Designing an antibody Fv against a bacterial GIY-YIG protein

The target is a bacterial GIY-YIG domain-containing protein, possibly represented here by a single domain.

Target sequence: MHYVYILKSEKDNRLYIGYSSDLKNRIKDHNEGLVGATKHRRPLELIYYEAYNDKKLAREREIQLKKFGSSYQGLIKRLKLK

Starting heavy and light chains: VH: EVQLQESGPSLVKPSQTLSLTCSVTGDSIDSHSWSWIRKFPGNKLEYMGYIQLMDYTSYHPSLKSRISITRDTSKNQYYLQLNSVTTEDTATYYCASTRKGVWGAGTTVTVSS VL: DIVLTQSPATLSVTPGDSVSLSCRASQSVEDYLHWYQQKSHESPRLLIKYASTLLSGIPSRFSGSGSGTDFTLSINSVETEDFGMYFCQQVLYTPRTFGGGTKLEIK

Co-folded model of the target and the binder:
Amino acid sequence: MHYVYILKSEKDNRLYIGYSSDLKNRIKDHNEGLVGATKHRRPLELIYYEAYNDKKLAREREIQLKKFGSSYQGLIKRLKLK
Amino acid sequence: EVQLQESGPSLVKPSQTLSLTCSVTGDSIDSHSWSWIRKFPGNKLEYMGYIQLMDYTSYHPSLKSRISITRDTSKNQYYLQLNSVTTEDTATYYCASTRKGVWGAGTTVTVSS
Amino acid sequence: DIVLTQSPATLSVTPGDSVSLSCRASQSVEDYLHWYQQKSHESPRLLIKYASTLLSGIPSRFSGSGSGTDFTLSINSVETEDFGMYFCQQVLYTPRTFGGGTKLEIK
Repeated sequence: MHYVYILKSEKDNRLYIGYSSDLKNRIKDHNEGLVGATKHRRPLELIYYEAYNDKKLAREREIQLKKFGSSYQGLIKRLKLK
Repeated sequence: EVQLQESGPSLVKPSQTLSLTCSVTGDSIDSHSWSWIRKFPGNKLEYMGYIQLMDYTSYHPSLKSRISITRDTSKNQYYLQLNSVTTEDTATYYCASTRKGVWGAGTTVTVSS
Repeated sequence: DIVLTQSPATLSVTPGDSVSLSCRASQSVEDYLHWYQQKSHESPRLLIKYASTLLSGIPSRFSGSGSGTDFTLSINSVETEDFGMYFCQQVLYTPRTFGGGTKLEIK
């Protein structure tokens, strides 16, 4: 399985979008300070993920979300409505 | 308003397994990380670990071989299991939402023969 | 494990006094230091996150300062409701650790 995930930083309340084929170890890496983009934003909590059987689809989804366009805004609306 | 309530036995014999339940109201157990913390006699606090989405857990290294934190989203509950207890595990056990800064009232567990 | 040393162990004061509680870490925890209050027969309450951020609903007489290894919780003009135990907690390193506490009691 291939995961596109969103973490929320408790420290800055901002989001981080990522991809991983091993999401649990990736969350551990983030919170142990092994990921440069998030080491100063710890702690980070997983708030959302999507699972794909196809790596290419997961990477395309990650790319689209990271553009912060309509795909991102639609997802942000759904997560806030939850 | 999130509220947490611990439940379980007040007395456990050495070598047995301590099992506690935290019942959560006012928030979904899927939403954040949820913790277990204990307070020993003498006011020493120890952060035991937490659970979050995907059942991701993080445990105190000294407890890693005997601790398990699990959850049941249909009951909005999460659980502590501590194996092979000794008298040194006698403490008040708290469940907590670290993100919300809210703790349960605590439940005192005595480990004694 | 990061050791947090709180001093003094007990602080006896009269309502209206201003006090400072110390928390020292065995190595730098940057600003990843929280302060909790626990009154008798109550659960702990989070007062301050990340060294200096006061939580909503906590009286403004509470403030926090410091970074690295030295941290201070200050209470300006102690009120009778403030008596109890105070704990610091570091949240940068696993395991997260607490200090031994300071008991604030009436003189």

The site spans the target's Lys8–Asn13 segment, a helical face bearing Lys24 and Ile27, and the His40–Pro43 loop leading into the Leu44–Tyr49 strand. Antibody numbering is sequential along each chain. All structures and outcomes here are computed, so experiments could show something different. Each candidate edits the reference, the best design so far, and is compared with it.

1. What happens when D30N removes a negative charge from heavy-chain CDR-H1? Prediction: Computed binding goes up, and this candidate becomes the reference. Neither Asp30 nor Asn30 touches the target steadily, so any benefit is presumably indirect. Elsewhere, heavy-chain Arg99 gains a hydrogen bond to target Asn13 and another, through its own backbone, to target Glu10.

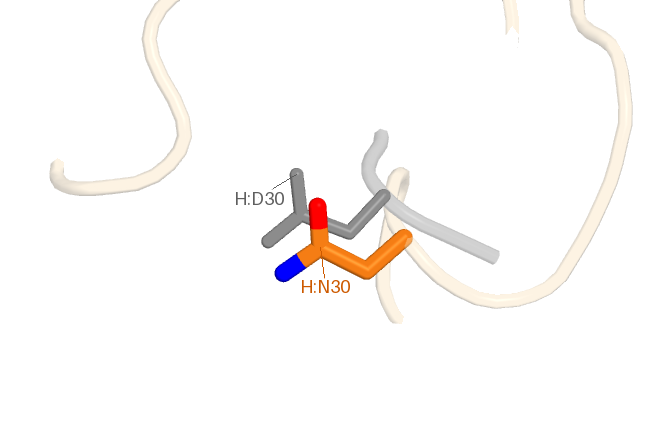
Heavy-chain D30N, with the old side chain gray and the new one orange; target residues, blue in close-ups, are too distant to be drawn here. These views use one predicted model apiece and draw its polar contacts as dashes; the discussion ignores those that don't recur across predictions.

2. How does heavy-chain R99L, in CDR-H3, affect binding? Prediction: It is expected to hurt, so Arg99 stays. Arginine forms a salt bridge with target Glu45 and hydrogen-bonds to Lys8, Glu10 and Asn13, whereas leucine only rests against Glu10. Losing this polar network probably outweighs any relief from removing a positive charge near Lys8.

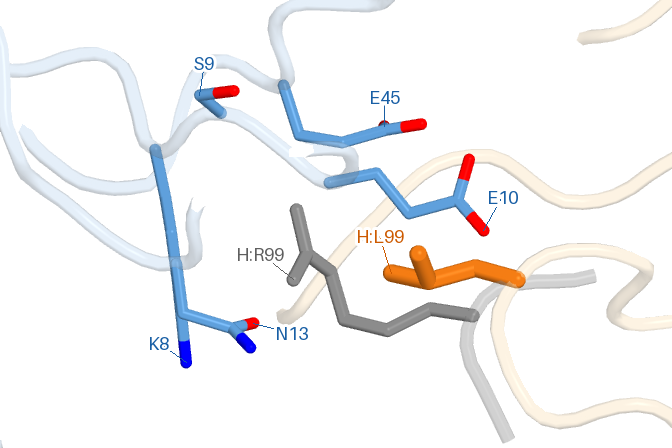
Heavy-chain R99L with target Lys8, Ser9, Glu10, Asn13 and Glu45.

3. What about T98N, at the neighboring heavy-chain position? Prediction: Computed binding is about level, and the reference stands. Threonine grazes target Glu10, and asparagine grazes both Glu10 and Glu45. Heavy-chain Met54 gains packing on target Lys24 while Arg99 loses its backbone bond to Glu10, small shifts that may offset each other.

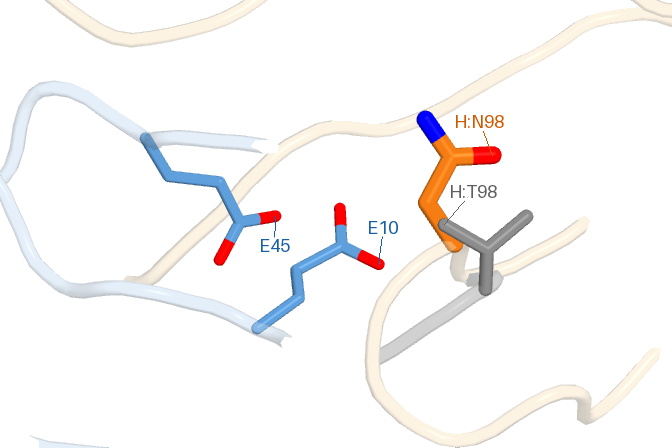
Heavy-chain T98N with target Glu10 and Glu45.

4. What follows when light-chain R96G removes a side chain from CDR-L3? Prediction: The edit is predicted to impair binding and is dropped. Arg96 only brushes target Pro43, yet with glycine the complex cannot be placed confidently. So light a contact hardly explains the result; arginine may support the surrounding loops, or glycine may make CDR-L3 too flexible.

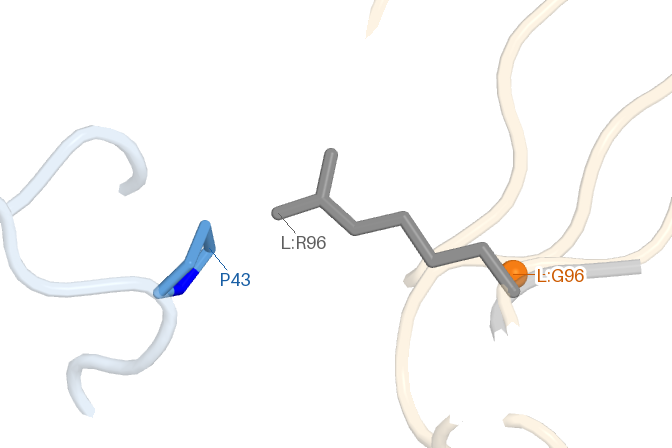
Light-chain R96G with target Pro43.

5. What does heavy-chain Q52E do in CDR-H2? Prediction: Computed binding goes down sharply, and the edit is discarded. Gln52 hydrogen-bonds to the backbone of target Leu46, while the glutamate candidate has no reliable modelled arrangement. Glutamate has a similar shape but lacks the amide's hydrogen-bond donor, and its negative charge would likely clash with nearby target Glu45.

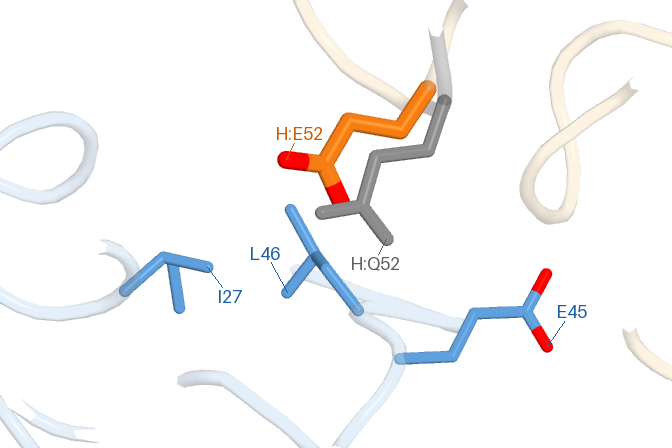
Heavy-chain Q52E with target Ile27, Glu45 and Leu46.

6. How does the smaller side chain of heavy-chain L53V fare in CDR-H2? Prediction: It is expected to hurt binding, so Leu53 remains. Leucine lies across target Leu46, Ile47, Tyr48 and Tyr49, but valine reaches only Leu46. Although heavy-chain Met54 picks up contact with Leu46, Arg99 loses its bond to target Asn13. Valine seems too short to cover this hydrophobic stretch.

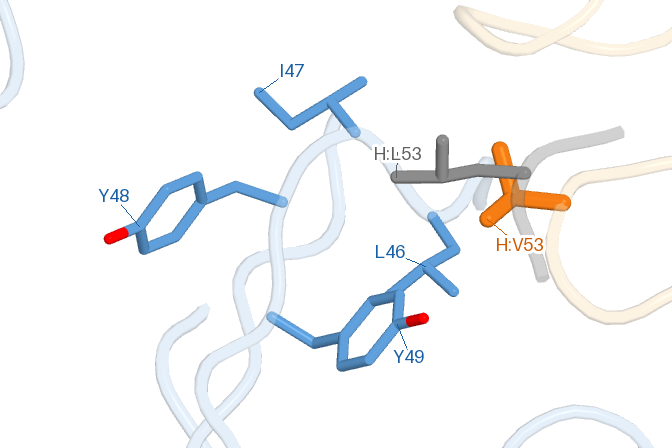
Heavy-chain L53V with target Leu46, Ile47, Tyr48 and Tyr49.

7. And the larger side chain of heavy-chain L53Y? Prediction: It is predicted to impair binding severely and is set aside. Leucine's fit along the target strand gives way to a complex whose arrangement is uncertain. The rigid ring may be too bulky; together with valine, this suggests that the spot suits a side chain of leucine's size and shape.

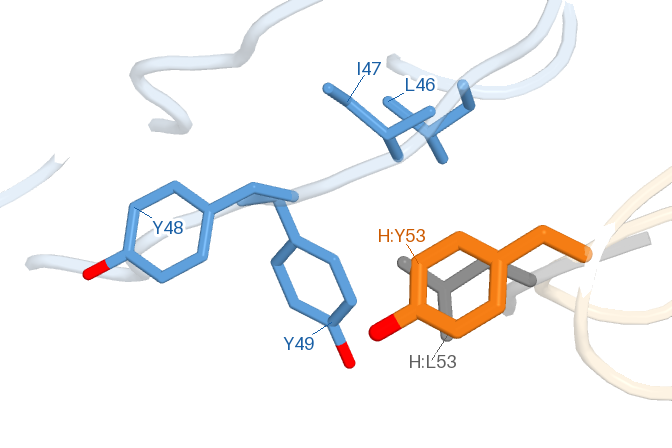
Heavy-chain L53Y with target Leu46, Ile47, Tyr48 and Tyr49.

8. What comes of heavy-chain Q52M in CDR-H2? Prediction: Computed binding goes up greatly, making this the new reference, with D30N retained. Methionine trades glutamine's backbone hydrogen bond for packing against target Glu45 and Leu46. Heavy-chain Met54 gains packing on target Lys24, and Arg99 exchanges its bond to Glu10 for one to the Ser9 backbone. Light-chain framework Lys49 also forms a salt bridge with target Glu10. A flexible, uncharged side chain plausibly seats the interface better, which also fits the result with glutamate.

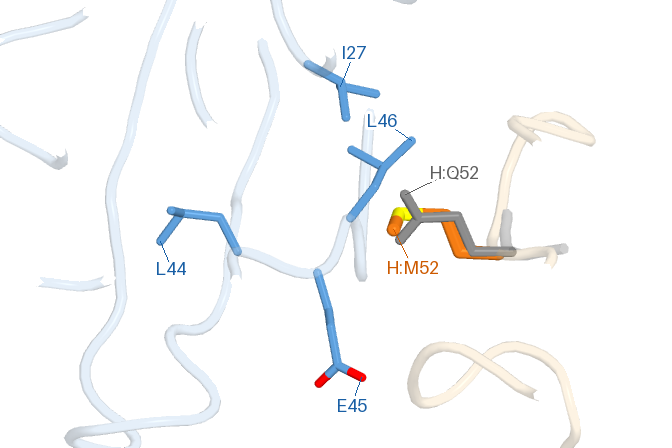
Heavy-chain Q52M with target Ile27, Leu44, Glu45 and Leu46.

9. What is the effect of an aromatic ring in CDR-H3, through heavy-chain R99F? Prediction: The edit is expected to hurt and is not kept. Phenylalanine lies against target Lys8, Glu10 and Glu45 but makes neither arginine's salt bridge nor its hydrogen bonds. Heavy-chain Ser33 also stops packing on Glu45. Filling space appears insufficient on this polar patch.

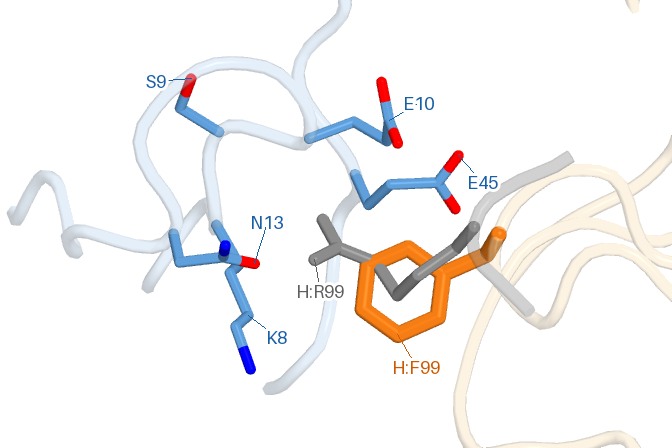
Heavy-chain R99F with target Lys8, Ser9, Glu10, Asn13 and Glu45.

10. Where does heavy-chain S31I, in CDR-H1, lead? Prediction: Computed binding goes down, leaving the reference unchanged. Serine skims target Ile47, while isoleucine finds no lasting contact. Heavy-chain His32 gains a hydrogen bond to target Glu45, but Ser33 loses its packing there and Arg99 loses its bonds to the Lys8 and Ser9 backbone. The added bulk may disturb neighboring residues without earning contacts of its own.

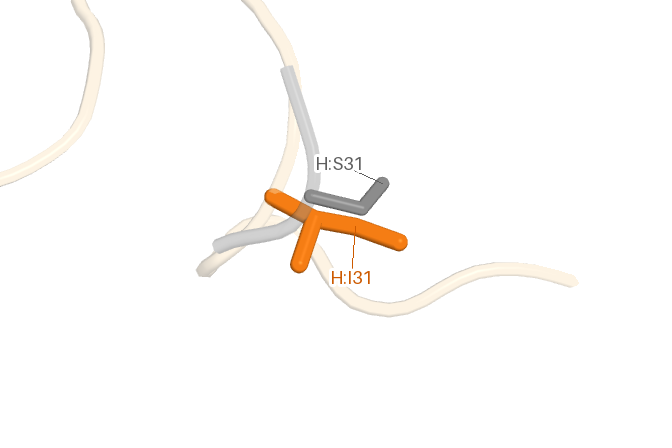
Heavy-chain S31I, with no target residue near enough to be drawn.

11. How does heavy-chain R99L fare now that Met52 is present? Prediction: It is again predicted to impair binding and is not adopted. Leucine keeps only packing on target Glu10, giving up the Glu45 salt bridge and the bonds to Lys8, Ser9 and Asn13. Heavy-chain Ser33 loses its packing on Glu45 too. The preference for arginine holds in both backgrounds.

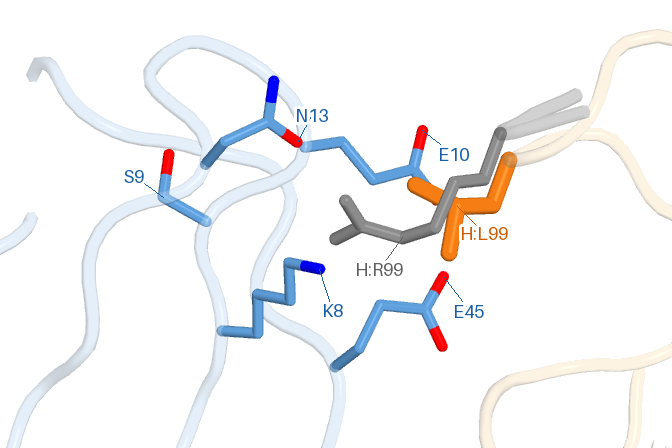
Heavy-chain R99L with target Lys8, Ser9, Glu10, Asn13 and Glu45.

12. What if the positive charge is kept, with heavy-chain R99K? Prediction: Computed binding goes down steeply, so Arg99 stays. Lysine touches target Glu10 and remains near the like-charged Lys8, but makes no salt bridge or hydrogen bonds. Heavy-chain Ser33 and Met54 also lose packing on target Glu45 and Lys24, respectively. Lysine may retain the repulsion without the benefits of arginine's broad guanidinium group, which would explain a larger setback than with leucine or phenylalanine.

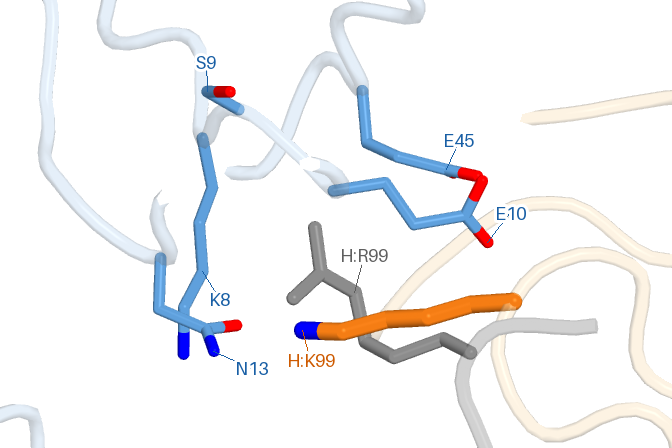
Heavy-chain R99K with target Lys8, Ser9, Glu10, Asn13 and Glu45.

13. What does trimming CDR-H1 with heavy-chain H32A do? Prediction: Expected binding hardly moves, and the reference is retained. Both side chains make only glancing contact with target Glu45. Heavy-chain Thr98 and Arg99 gain packing on target Glu10 and Glu45, respectively, while Arg99 loses its bonds to Lys8, Ser9 and Asn13. Those bonds may therefore be replaceable while the Glu45 salt bridge survives.

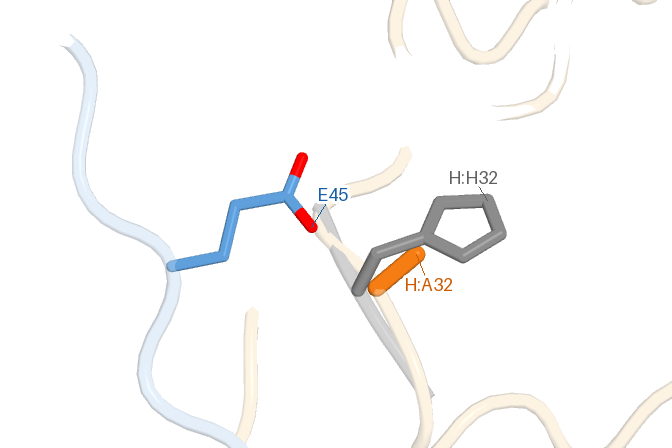
Heavy-chain H32A with target Glu45.

14. What results when light-chain Y32F removes a hydroxyl from CDR-L1? Prediction: It is expected to hurt badly and is rejected. Tyrosine packs against target Lys11 and Arg42 and hydrogen-bonds to the Arg42 backbone. Phenylalanine loses that bond and the Lys11 contact, resting on His40 and Arg42 instead. Light-chain Lys49 and Tyr50 also lose their polar links to target Glu10, so the hydroxyl probably helps position the light chain.

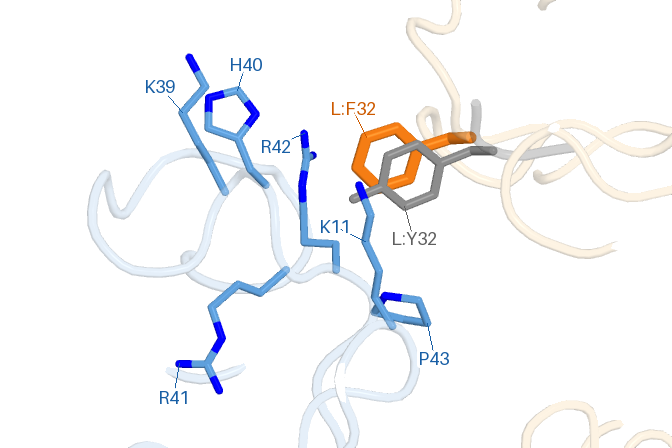
Light-chain Y32F with target Lys11 and the Lys39–Pro43 loop.

15. How does heavy-chain S33T, in CDR-H1, compare? Prediction: Computed binding is essentially unchanged, and Ser33 is kept. Threonine preserves the side-chain hydrogen bond and packing with target Glu45, though serine's additional backbone bond disappears. Either small hydroxyl side chain seems to suit this carboxylate.

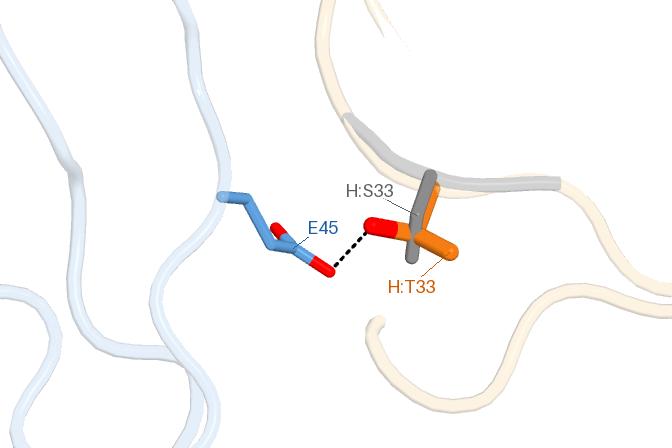
Heavy-chain S33T with target Glu45.

16. What happens when light-chain L92E adds a negative charge to CDR-L3? Prediction: The edit is predicted to impair binding strongly and is not carried forward. Leucine only brushes target Arg42, whereas glutamate forms a salt bridge with it. However, light-chain Lys49 loses its salt bridge to target Glu10, and Tyr50 its hydrogen bond. The new pairing may pull the light chain away from more valuable contacts.

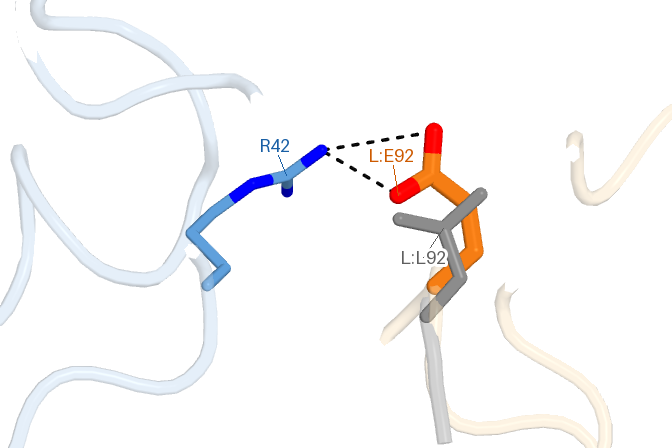
Light-chain L92E with target Arg42.

The best design overall is candidate 8, carrying heavy-chain D30N and Q52M. Its predicted binding is far better than the starting design's, and its interface is modelled with confidence.

Final heavy and light chains: VH: EVQLQESGPSLVKPSQTLSLTCSVTGDSINSHSWSWIRKFPGNKLEYMGYIMLMDYTSYHPSLKSRISITRDTSKNQYYLQLNSVTTEDTATYYCASTRKGVWGAGTTVTVSS VL: DIVLTQSPATLSVTPGDSVSLSCRASQSVEDYLHWYQQKSHESPRLLIKYASTLLSGIPSRFSGSGSGTDFTLSINSVETEDFGMYFCQQVLYTPRTFGGGTKLEIK

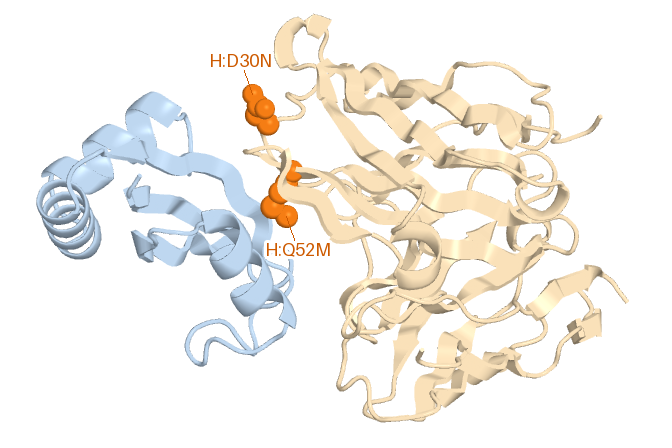
The whole final complex, with the target pale blue, the binder pale orange and the side chains that differ from the start as orange spheres.

Along the target's Glu45–Tyr49 strand, the predictions favor well-fitted hydrophobic side chains: methionine at heavy-chain 52 and leucine at 53. Heavy-chain Met54 and Tyr56 extend this packing onto the Lys24 helix, though neither is varied here. Around target Glu45 and Lys8–Asn13, they favor arginine at heavy-chain 99, with serine or threonine at 33. Away from direct contact, asparagine is preferred over aspartate at heavy-chain 30.

On the light chain, the predictions favor Tyr32 with its hydroxyl intact, Arg96 over glycine, and keeping the Lys49 and Tyr50 contacts with target Glu10. They weigh against glutamate at heavy-chain 52 or light-chain 92, valine or tyrosine at heavy-chain 53, isoleucine at heavy-chain 31, and replacing heavy-chain Arg99, even with lysine.